A tryptophan set in a β-strand was the most distinctive residue of this site on the enhanced intracellular survival protein domain-containing protein from Cohnella. Around it lay small strand residues and loops that mixed methionine, alanine and proline with charged side chains.

Target sequence: MSRIVDVERFIEPYSFAASEREDVLAIRVEDERADWNDGWFRLTIPANGRSALVERTEMAAPGIPSAACDIQTWTAMLAGGRRPAAFASVGRLKAEEEALAIMERRIPRGPTYLADFF

Starting nanobody sequence: QVQLQESGGGLVQAGGSLRLSCAASGYTSDIYAMAWYRQAPGKEREFVAAISSDGSTEYADSVKGRFTISRDNAKNTVYLQMNSLKPEDTAVYYCAALVDERLQLRWYWGQGTQVTVSS

Computed backbone of the complex, before any changes:
Amino acid sequence: MSRIVDVERFIEPYSFAASEREDVLAIRVEDERADWNDGWFRLTIPANGRSALVERTEMAAPGIPSAACDIQTWTAMLAGGRRPAAFASVGRLKAEEEALAIMERRIPRGPTYLADFF
Amino acid sequence: QVQLQESGGGLVQAGGSLRLSCAASGYTSDIYAMAWYRQAPGKEREFVAAISSDGSTEYADSVKGRFTISRDNAKNTVYLQMNSLKPEDTAVYYCAALVDERLQLRWYWGQGTQVTVSS
Repeated sequence: MSRIVDVERFIEPYSFAASEREDVLAIRVEDERADWNDGWFRLTIPANGRSALVERTEMAAPGIPSAACDIQTWTAMLAGGRRPAAFASVGRLKAEEEALAIMERRIPRGPTYLADFF
Repeated sequence: QVQLQESGGGLVQAGGSLRLSCAASGYTSDIYAMAWYRQAPGKEREFVAAISSDGSTEYADSVKGRFTISRDNAKNTVYLQMNSLKPEDTAVYYCAALVDERLQLRWYWGQGTQVTVSS
């Protein structure tokens, strides 16, 4: 079963969907096997979706939308094509409303799903 | 509705100690994390310390080694032990909690407690 080996290195080349403005969110990733993945990260996604910055950070802060999930859920959303809202509905992704909205907007949909929209 | 109540603030001489408490009530879900923030007059609110449900702790550099955050899970209460207090620690201290509420996360804030450190 696939899993992201390094959250920071994976995000560096990742192309997020474009948006009208920059988004910032805090994500707690739980990884029992890899200490470097286990913690809080602040993710800054530029409007164009490229060169996103992820940095290990202190605890989530009020005013920055927050979410939490394990590394398997994180992998399934970013690399596996599964939607954040589906995981939120079953409690595998815990998120503030704004954080969930950012994730749904910025994580690219799979080719089949995009074809259905256009 | 979750409510947070801070207590333990007051006036103390530099070098002294205080212990703040924050009790959470009125909720039916797990508290994912609890934190202390502070705001001095004319300044932005700043992070002080946090503790996650797994016991992990984080501290601002300005308080590391002097402050200790701890949690009593049975009471849903977080404590901030503040030692070697300095006049620069004078602020209103706020408790914050990130609560898992019906499969969503929400931040809740207390009303704040004043800490004043005199020279």

Numbering ran sequentially along each chain, without an antibody scheme. All structures and binding effects were computed from modelled interfaces, and none was measured.

At the outset, the binder's CDR3 loop placed L105 against target A67, K94, A95 and E96, and W107 against target A60, A61 and P62. Binder D100 formed a salt bridge with target K94, and binder Q104 a hydrogen bond with target E97. Each step made one or two swaps in the running best, which was replaced only when predicted binding improved.

The first step made the swap Y32L in CDR1, and predicted binding was reduced. The tyrosine had rested against target A68, whereas the leucine variant could not be placed reliably on the target. Leucine is hydrophobic but shorter and branched, so nonpolar character alone seemed insufficient here.

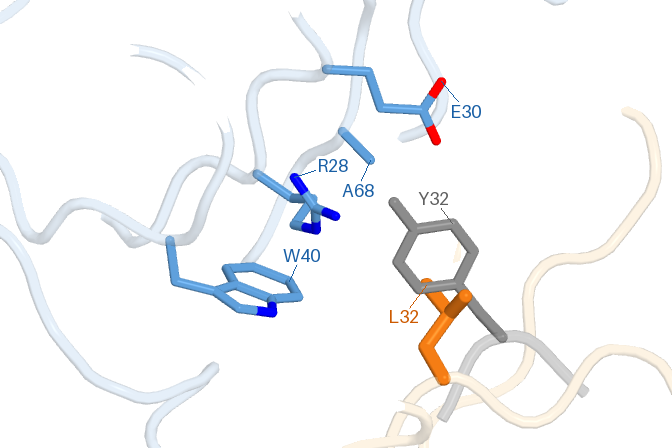
Y32L near target R28, E30, W40 and A68, with the old side chain in gray, the new one in orange and target residues in blue. In every panel, a dashed line is a polar contact in that particular model; the text counts only contacts that most of the models share.

With Y32H in CDR1 and D100Q in CDR3, predicted affinity decreased. Histidine offered target A68 a smaller, more polar ring, and glutamine removed the charge that had paired with target K94. No dependable binding geometry emerged, and the two effects could not be separated.

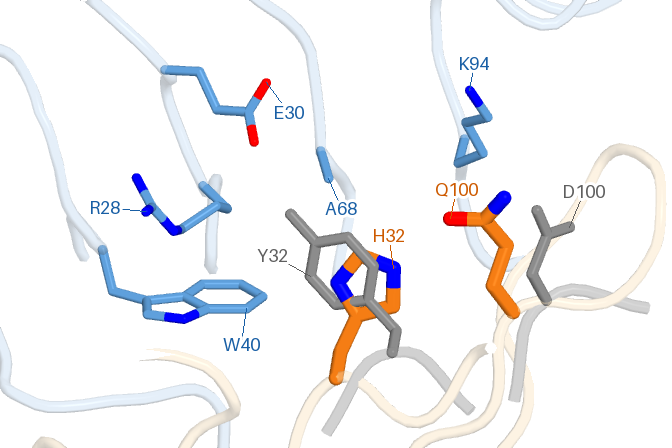
Y32H and D100Q with target W40, A68 and K94.

The CDR3 swaps D100S and L105I came next, and the modelled interface deteriorated. Serine could not preserve the salt bridge to target K94. Isoleucine branches close to the main chain and might have disturbed the backbone hydrogen bond between binder L105 and target A95, but the variant's placement was too uncertain to tell.

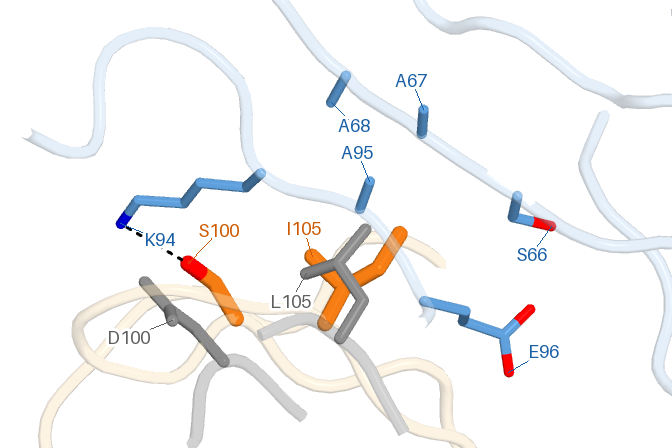
L105I and D100S with target A67, K94, A95 and E96.

Y32F, made alone, reduced predicted binding. Phenylalanine retained the ring that had met target A68 and lacked only the hydroxyl, yet the model no longer settled on a trustworthy complex. This suggested a role for the hydroxyl, although the starting contacts showed no hydrogen bond to explain it.

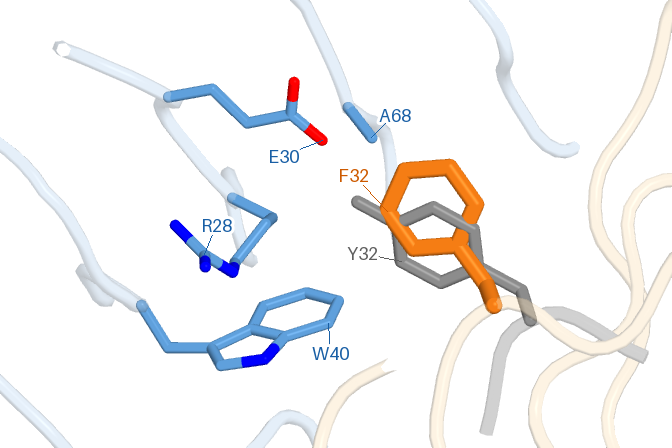
Y32F beside target R28, E30, W40 and A68.

Pairing Y32Q with the CDR3 swap L98E lowered predicted affinity. The binder gave up its ring beside target A68, and a leucine that had grazed target W40 became an acid. Partly burying a carboxylate beside tryptophan could be costly, but without a reliable structure neither swap could be singled out.

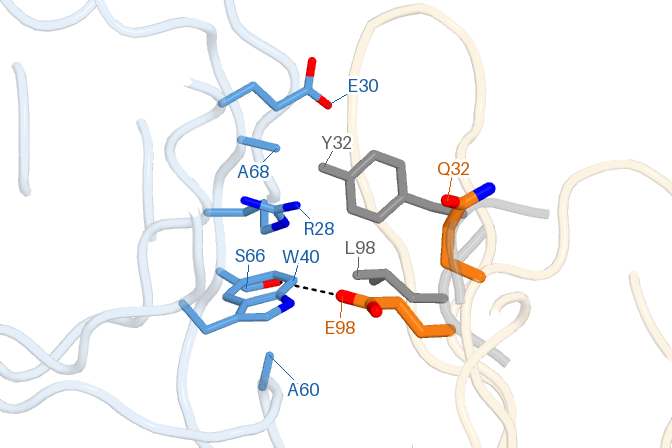
L98E and Y32Q with target W40, A60, S66 and A68.

The next step made D100Y in CDR3, and predicted binding improved. The salt bridge to target K94 disappeared, but the tyrosine still lay against that lysine, and binder Y32 gained a hydrogen bond to it. Lysine carries its charge on a long hydrocarbon stem, and an aromatic ring along that stem was plausibly worth more than an exposed ion pair. D100Y entered the running best.

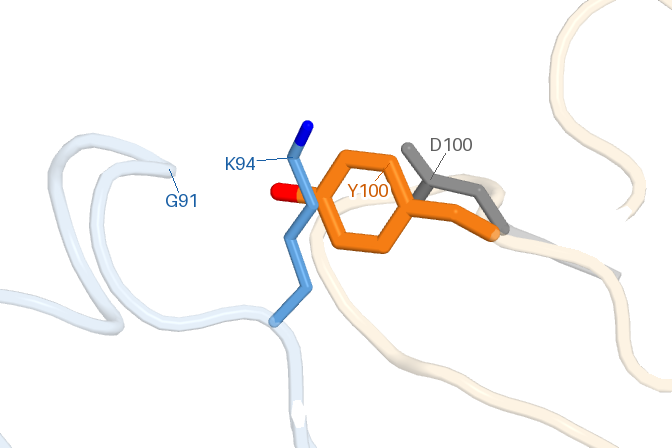
D100Y beside target G91 and K94.

When T57S in CDR2 was combined with the reversal Y100D, the modelled interface deteriorated. The salt bridge to target K94 returned, but hydrogen bonds from binder Y32 to that lysine and from binder S52 to the backbone of target E58 were lost. Serine also gave up threonine's faint contact with target E58. Despite the second swap, the result agreed with a preference for tyrosine over aspartate at position 100.

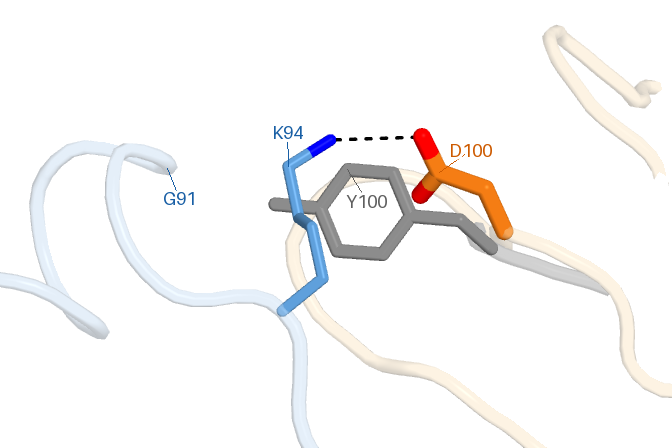
Y100D beside target G91 and K94.

Y100W and Q104W put two more tryptophans into CDR3, and predicted affinity decreased sharply. In the running best, Y100 had leaned on target K94 and Q104 on target E97. The variant had no credible bound arrangement. The bulky indoles may have crowded this target loop, though either could have been responsible.

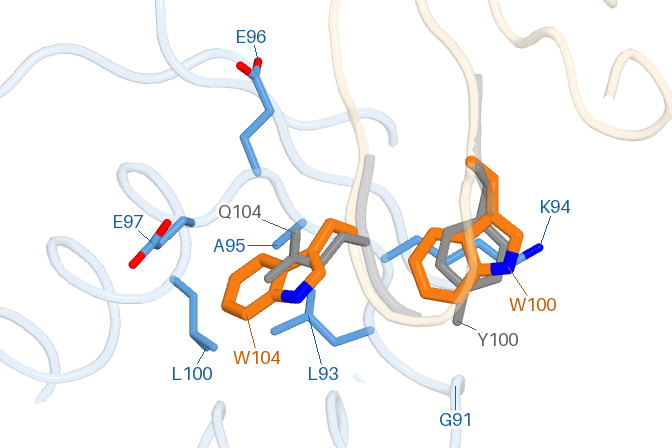
Q104W and Y100W with target G91, K94, E96 and E97.

Y32D in CDR1 and D54R in CDR2 together reduced predicted binding. Aspartate at 32 only brushed target K94, losing the tyrosine's hydrogen bond there and its packing against target A68. Arginine at 54 reversed the charge that had bridged to target R28 and made just a glancing contact with target E32. New packing around target E58 and M59 apparently did not compensate.

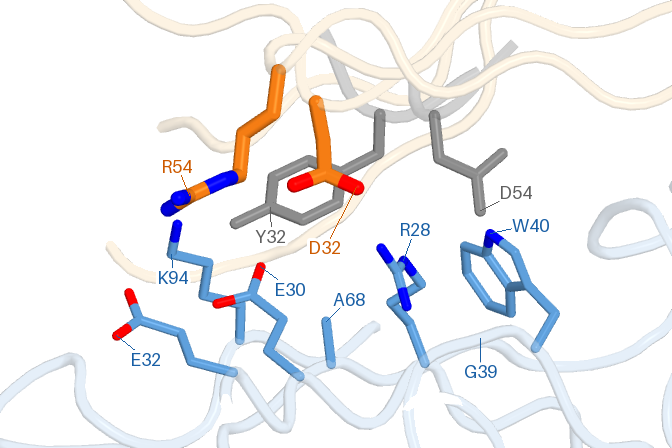
Y32D and D54R with target R28, E32, W40, A68 and K94.

After the CDR3 swaps Q104N and L105W, the modelled interface deteriorated badly. Asparagine shortened the side chain that had reached target E97, while tryptophan greatly enlarged the one nestled between target A67 and the K94 to E96 stretch. Overfilling was a reasonable suspicion, but no secure model of the complex was available to confirm it.

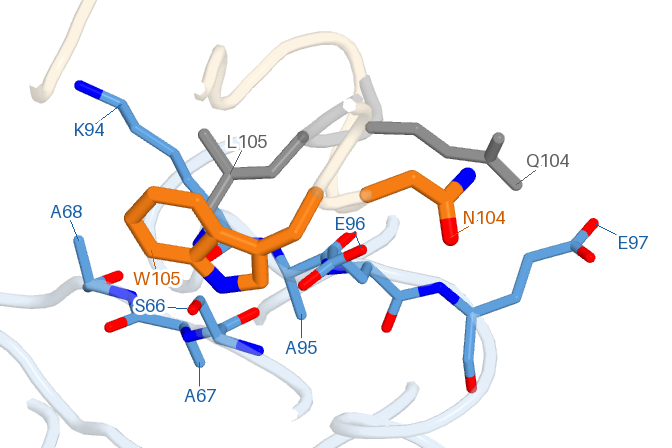
L105W and Q104N, laid onto the earlier design's pose, with target A67, K94, A95, E96 and E97.

A50W in CDR2 and W107Y in CDR3 greatly reduced predicted binding. The small alanine had sat directly against target M59, possibly leaving little room for an indole, and tyrosine offered less surface than tryptophan to target A60, A61 and P62. The variant's position was uncertain, so both explanations remained inferences.

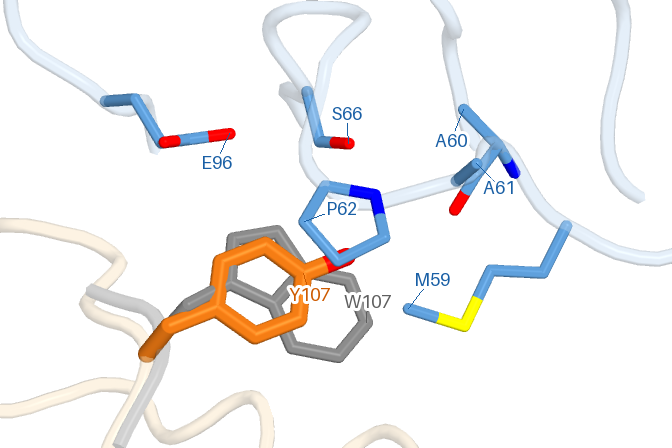
W107Y with target M59, A60, A61 and P62.

The single CDR2 swap T57K left predicted binding essentially unchanged. Threonine had only skimmed target E58, and lysine, despite its complementary charge, found no lasting partner. The hydrogen bond from binder S52 to the target E58 backbone vanished at little apparent cost. The running best kept T57.

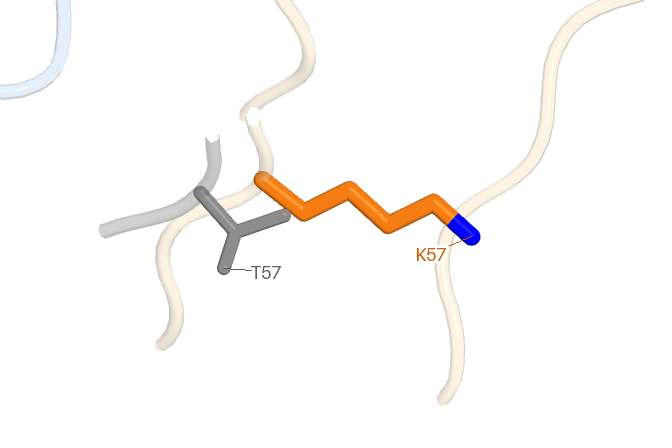
T57K, with no target residue close enough to be drawn.

With W107F alone in CDR3, predicted affinity decreased. Tryptophan had covered target A60, A61 and P62, whereas phenylalanine met target M59 instead. Binder A33 and A35 also gained contact with that methionine, and binder Y32 switched its hydrogen bond from target K94 to E30. The smaller ring seemed unable to span the alanine and proline loop, letting the interface shift.

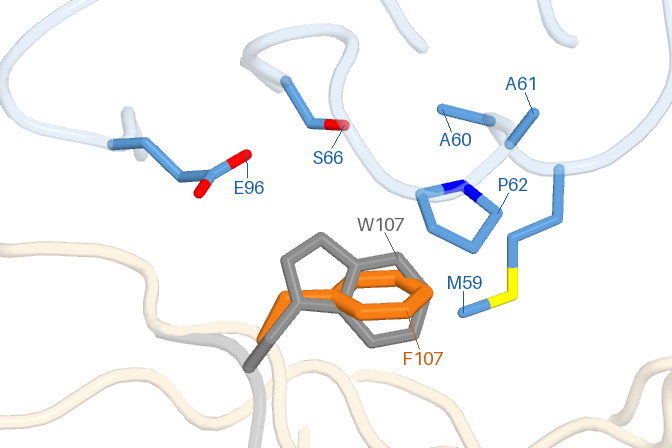
W107F with target M59, A60, A61 and P62.

D54G in CDR2 was then joined with L105F in CDR3, and predicted binding was reduced. Glycine abolished the salt bridge to target R28. Phenylalanine kept the leucine's contacts, including the backbone hydrogen bond, and reached target S66 and A68 as well, but binder W107 lost target A60 and binder Y32 lost its hydrogen bond to target K94. The missing charge, the larger ring or both could have caused the decline.

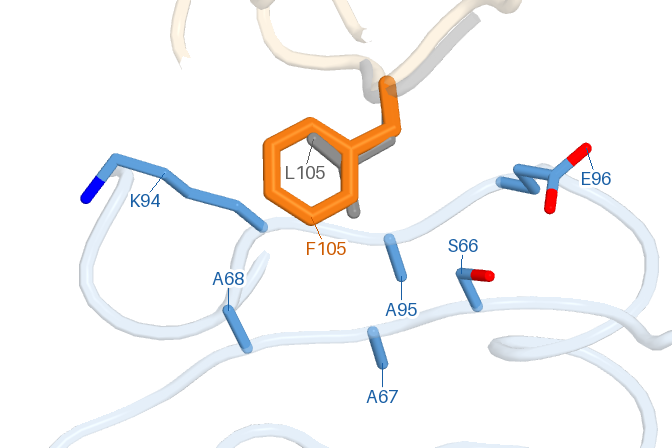
L105F among target S66, A67, A68, K94, A95 and E96.

A33V in CDR1 and E101D in CDR3 increased predicted affinity markedly. Alanine had made no consistent contact, but valine reached target M59, whose flexible nonpolar side chain suits a small branched partner. Binder Y32 gained packing against target W40 and binder L105 against target S66, although the hydrogen bonds from binder Y32 and S52 were lost. Position 101 had no stable target contact before or after. Valine therefore offered the more visible explanation, but an effect of D101 on loop shape could not be excluded. Both swaps were carried forward.

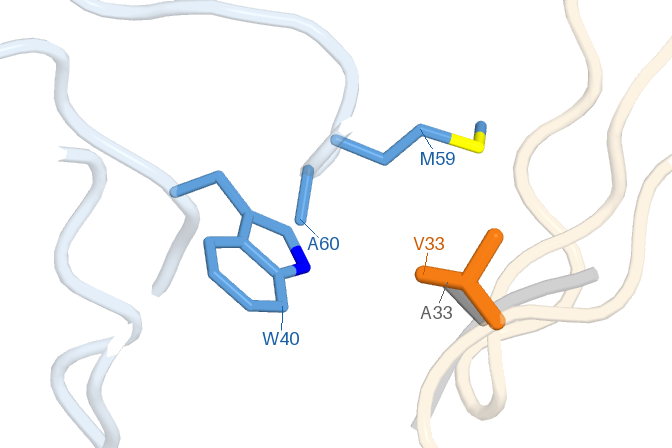
A33V with target W40, M59 and A60.

On this background, Y32Q and D54Q caused the modelled interface to deteriorate severely. Glutamine at 32 lost the ring's packing against target W40 and A68 and made only slight contact with target K94. Glutamine at 54 lost what had become a marginal contact with target R28. The result fitted the earlier losses on replacing Y32, without isolating that swap.

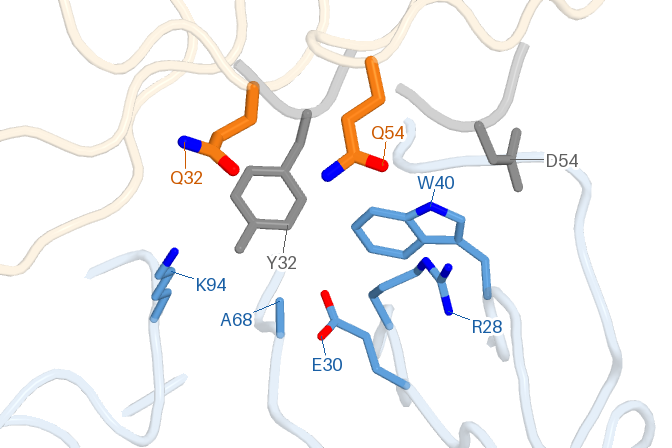
Y32Q and D54Q with target R28, W40, A68 and K94.

With S56D in CDR2 and R102G in CDR3, predicted binding improved. Position 56 remained at the fringe of target E58 and M59, and position 102 had no persistent contact in either form, so their own contacts did not explain the gain. Elsewhere, binder D54 regained its salt bridge to target R28, binder L98 settled against target W40, and binder E58 stopped pressing on target E58. A small repositioning of the loops may have been responsible. Both swaps were kept.

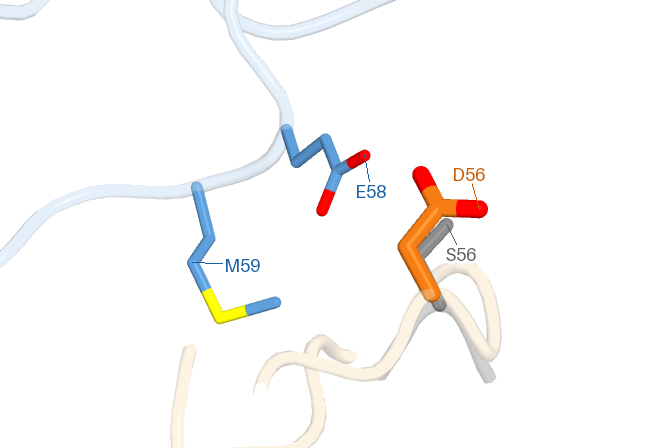
S56D beside target E58 and M59.

That design was the best overall. It carried A33V, S56D, D100Y, E101D and R102G, its interface was modelled with confidence, and its predicted binding was greatly improved over the start.

Final nanobody sequence: QVQLQESGGGLVQAGGSLRLSCAASGYTSDIYVMAWYRQAPGKEREFVAAISSDGDTEYADSVKGRFTISRDNAKNTVYLQMNSLKPEDTAVYYCAALVYDGLQLRWYWGQGTQVTVSS

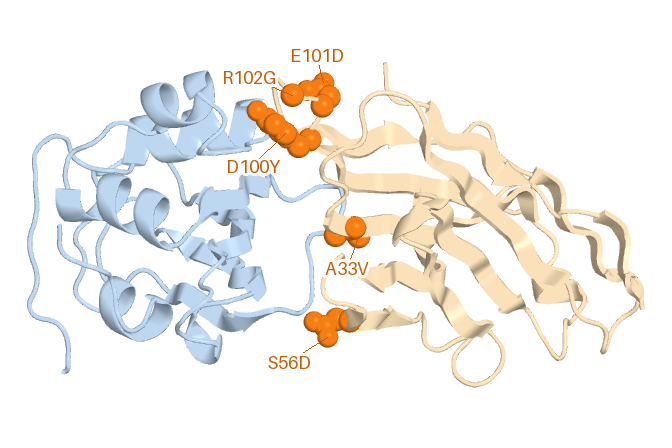
The whole final complex, with the target in pale blue, the binder in pale orange and the side chains that differ from the start as orange spheres.

Taken together, the predictions favored nonpolar contacts of well-matched size. The binder did best with tyrosine at 32 against target R28, W40 and A68, leucine at 98 beside target W40, and tyrosine at 100 along target K94. Compact V33, A50 and S52 surrounded target M59. Tryptophan at 107 covered target A60 to P62, with framework Y37 and W109 also meeting the proline. Leucine at 105 fitted between the target's S66 and A67 and its K94 to E96 loop, making a backbone hydrogen bond to target A95, while binder Q104 lay against target E97.

Charge pairs complemented this packing, with binder D54 bridging to target R28 and binder D30 to target K94, although binder E58 remained near the like-charged target E58. The predictions argued most directly against replacing Y32 or shrinking W107. Less certainly, because those swaps came in pairs, they also disfavored removing the acid at 54, putting one at 98, or introducing tryptophan at 50, 100, 104 or 105.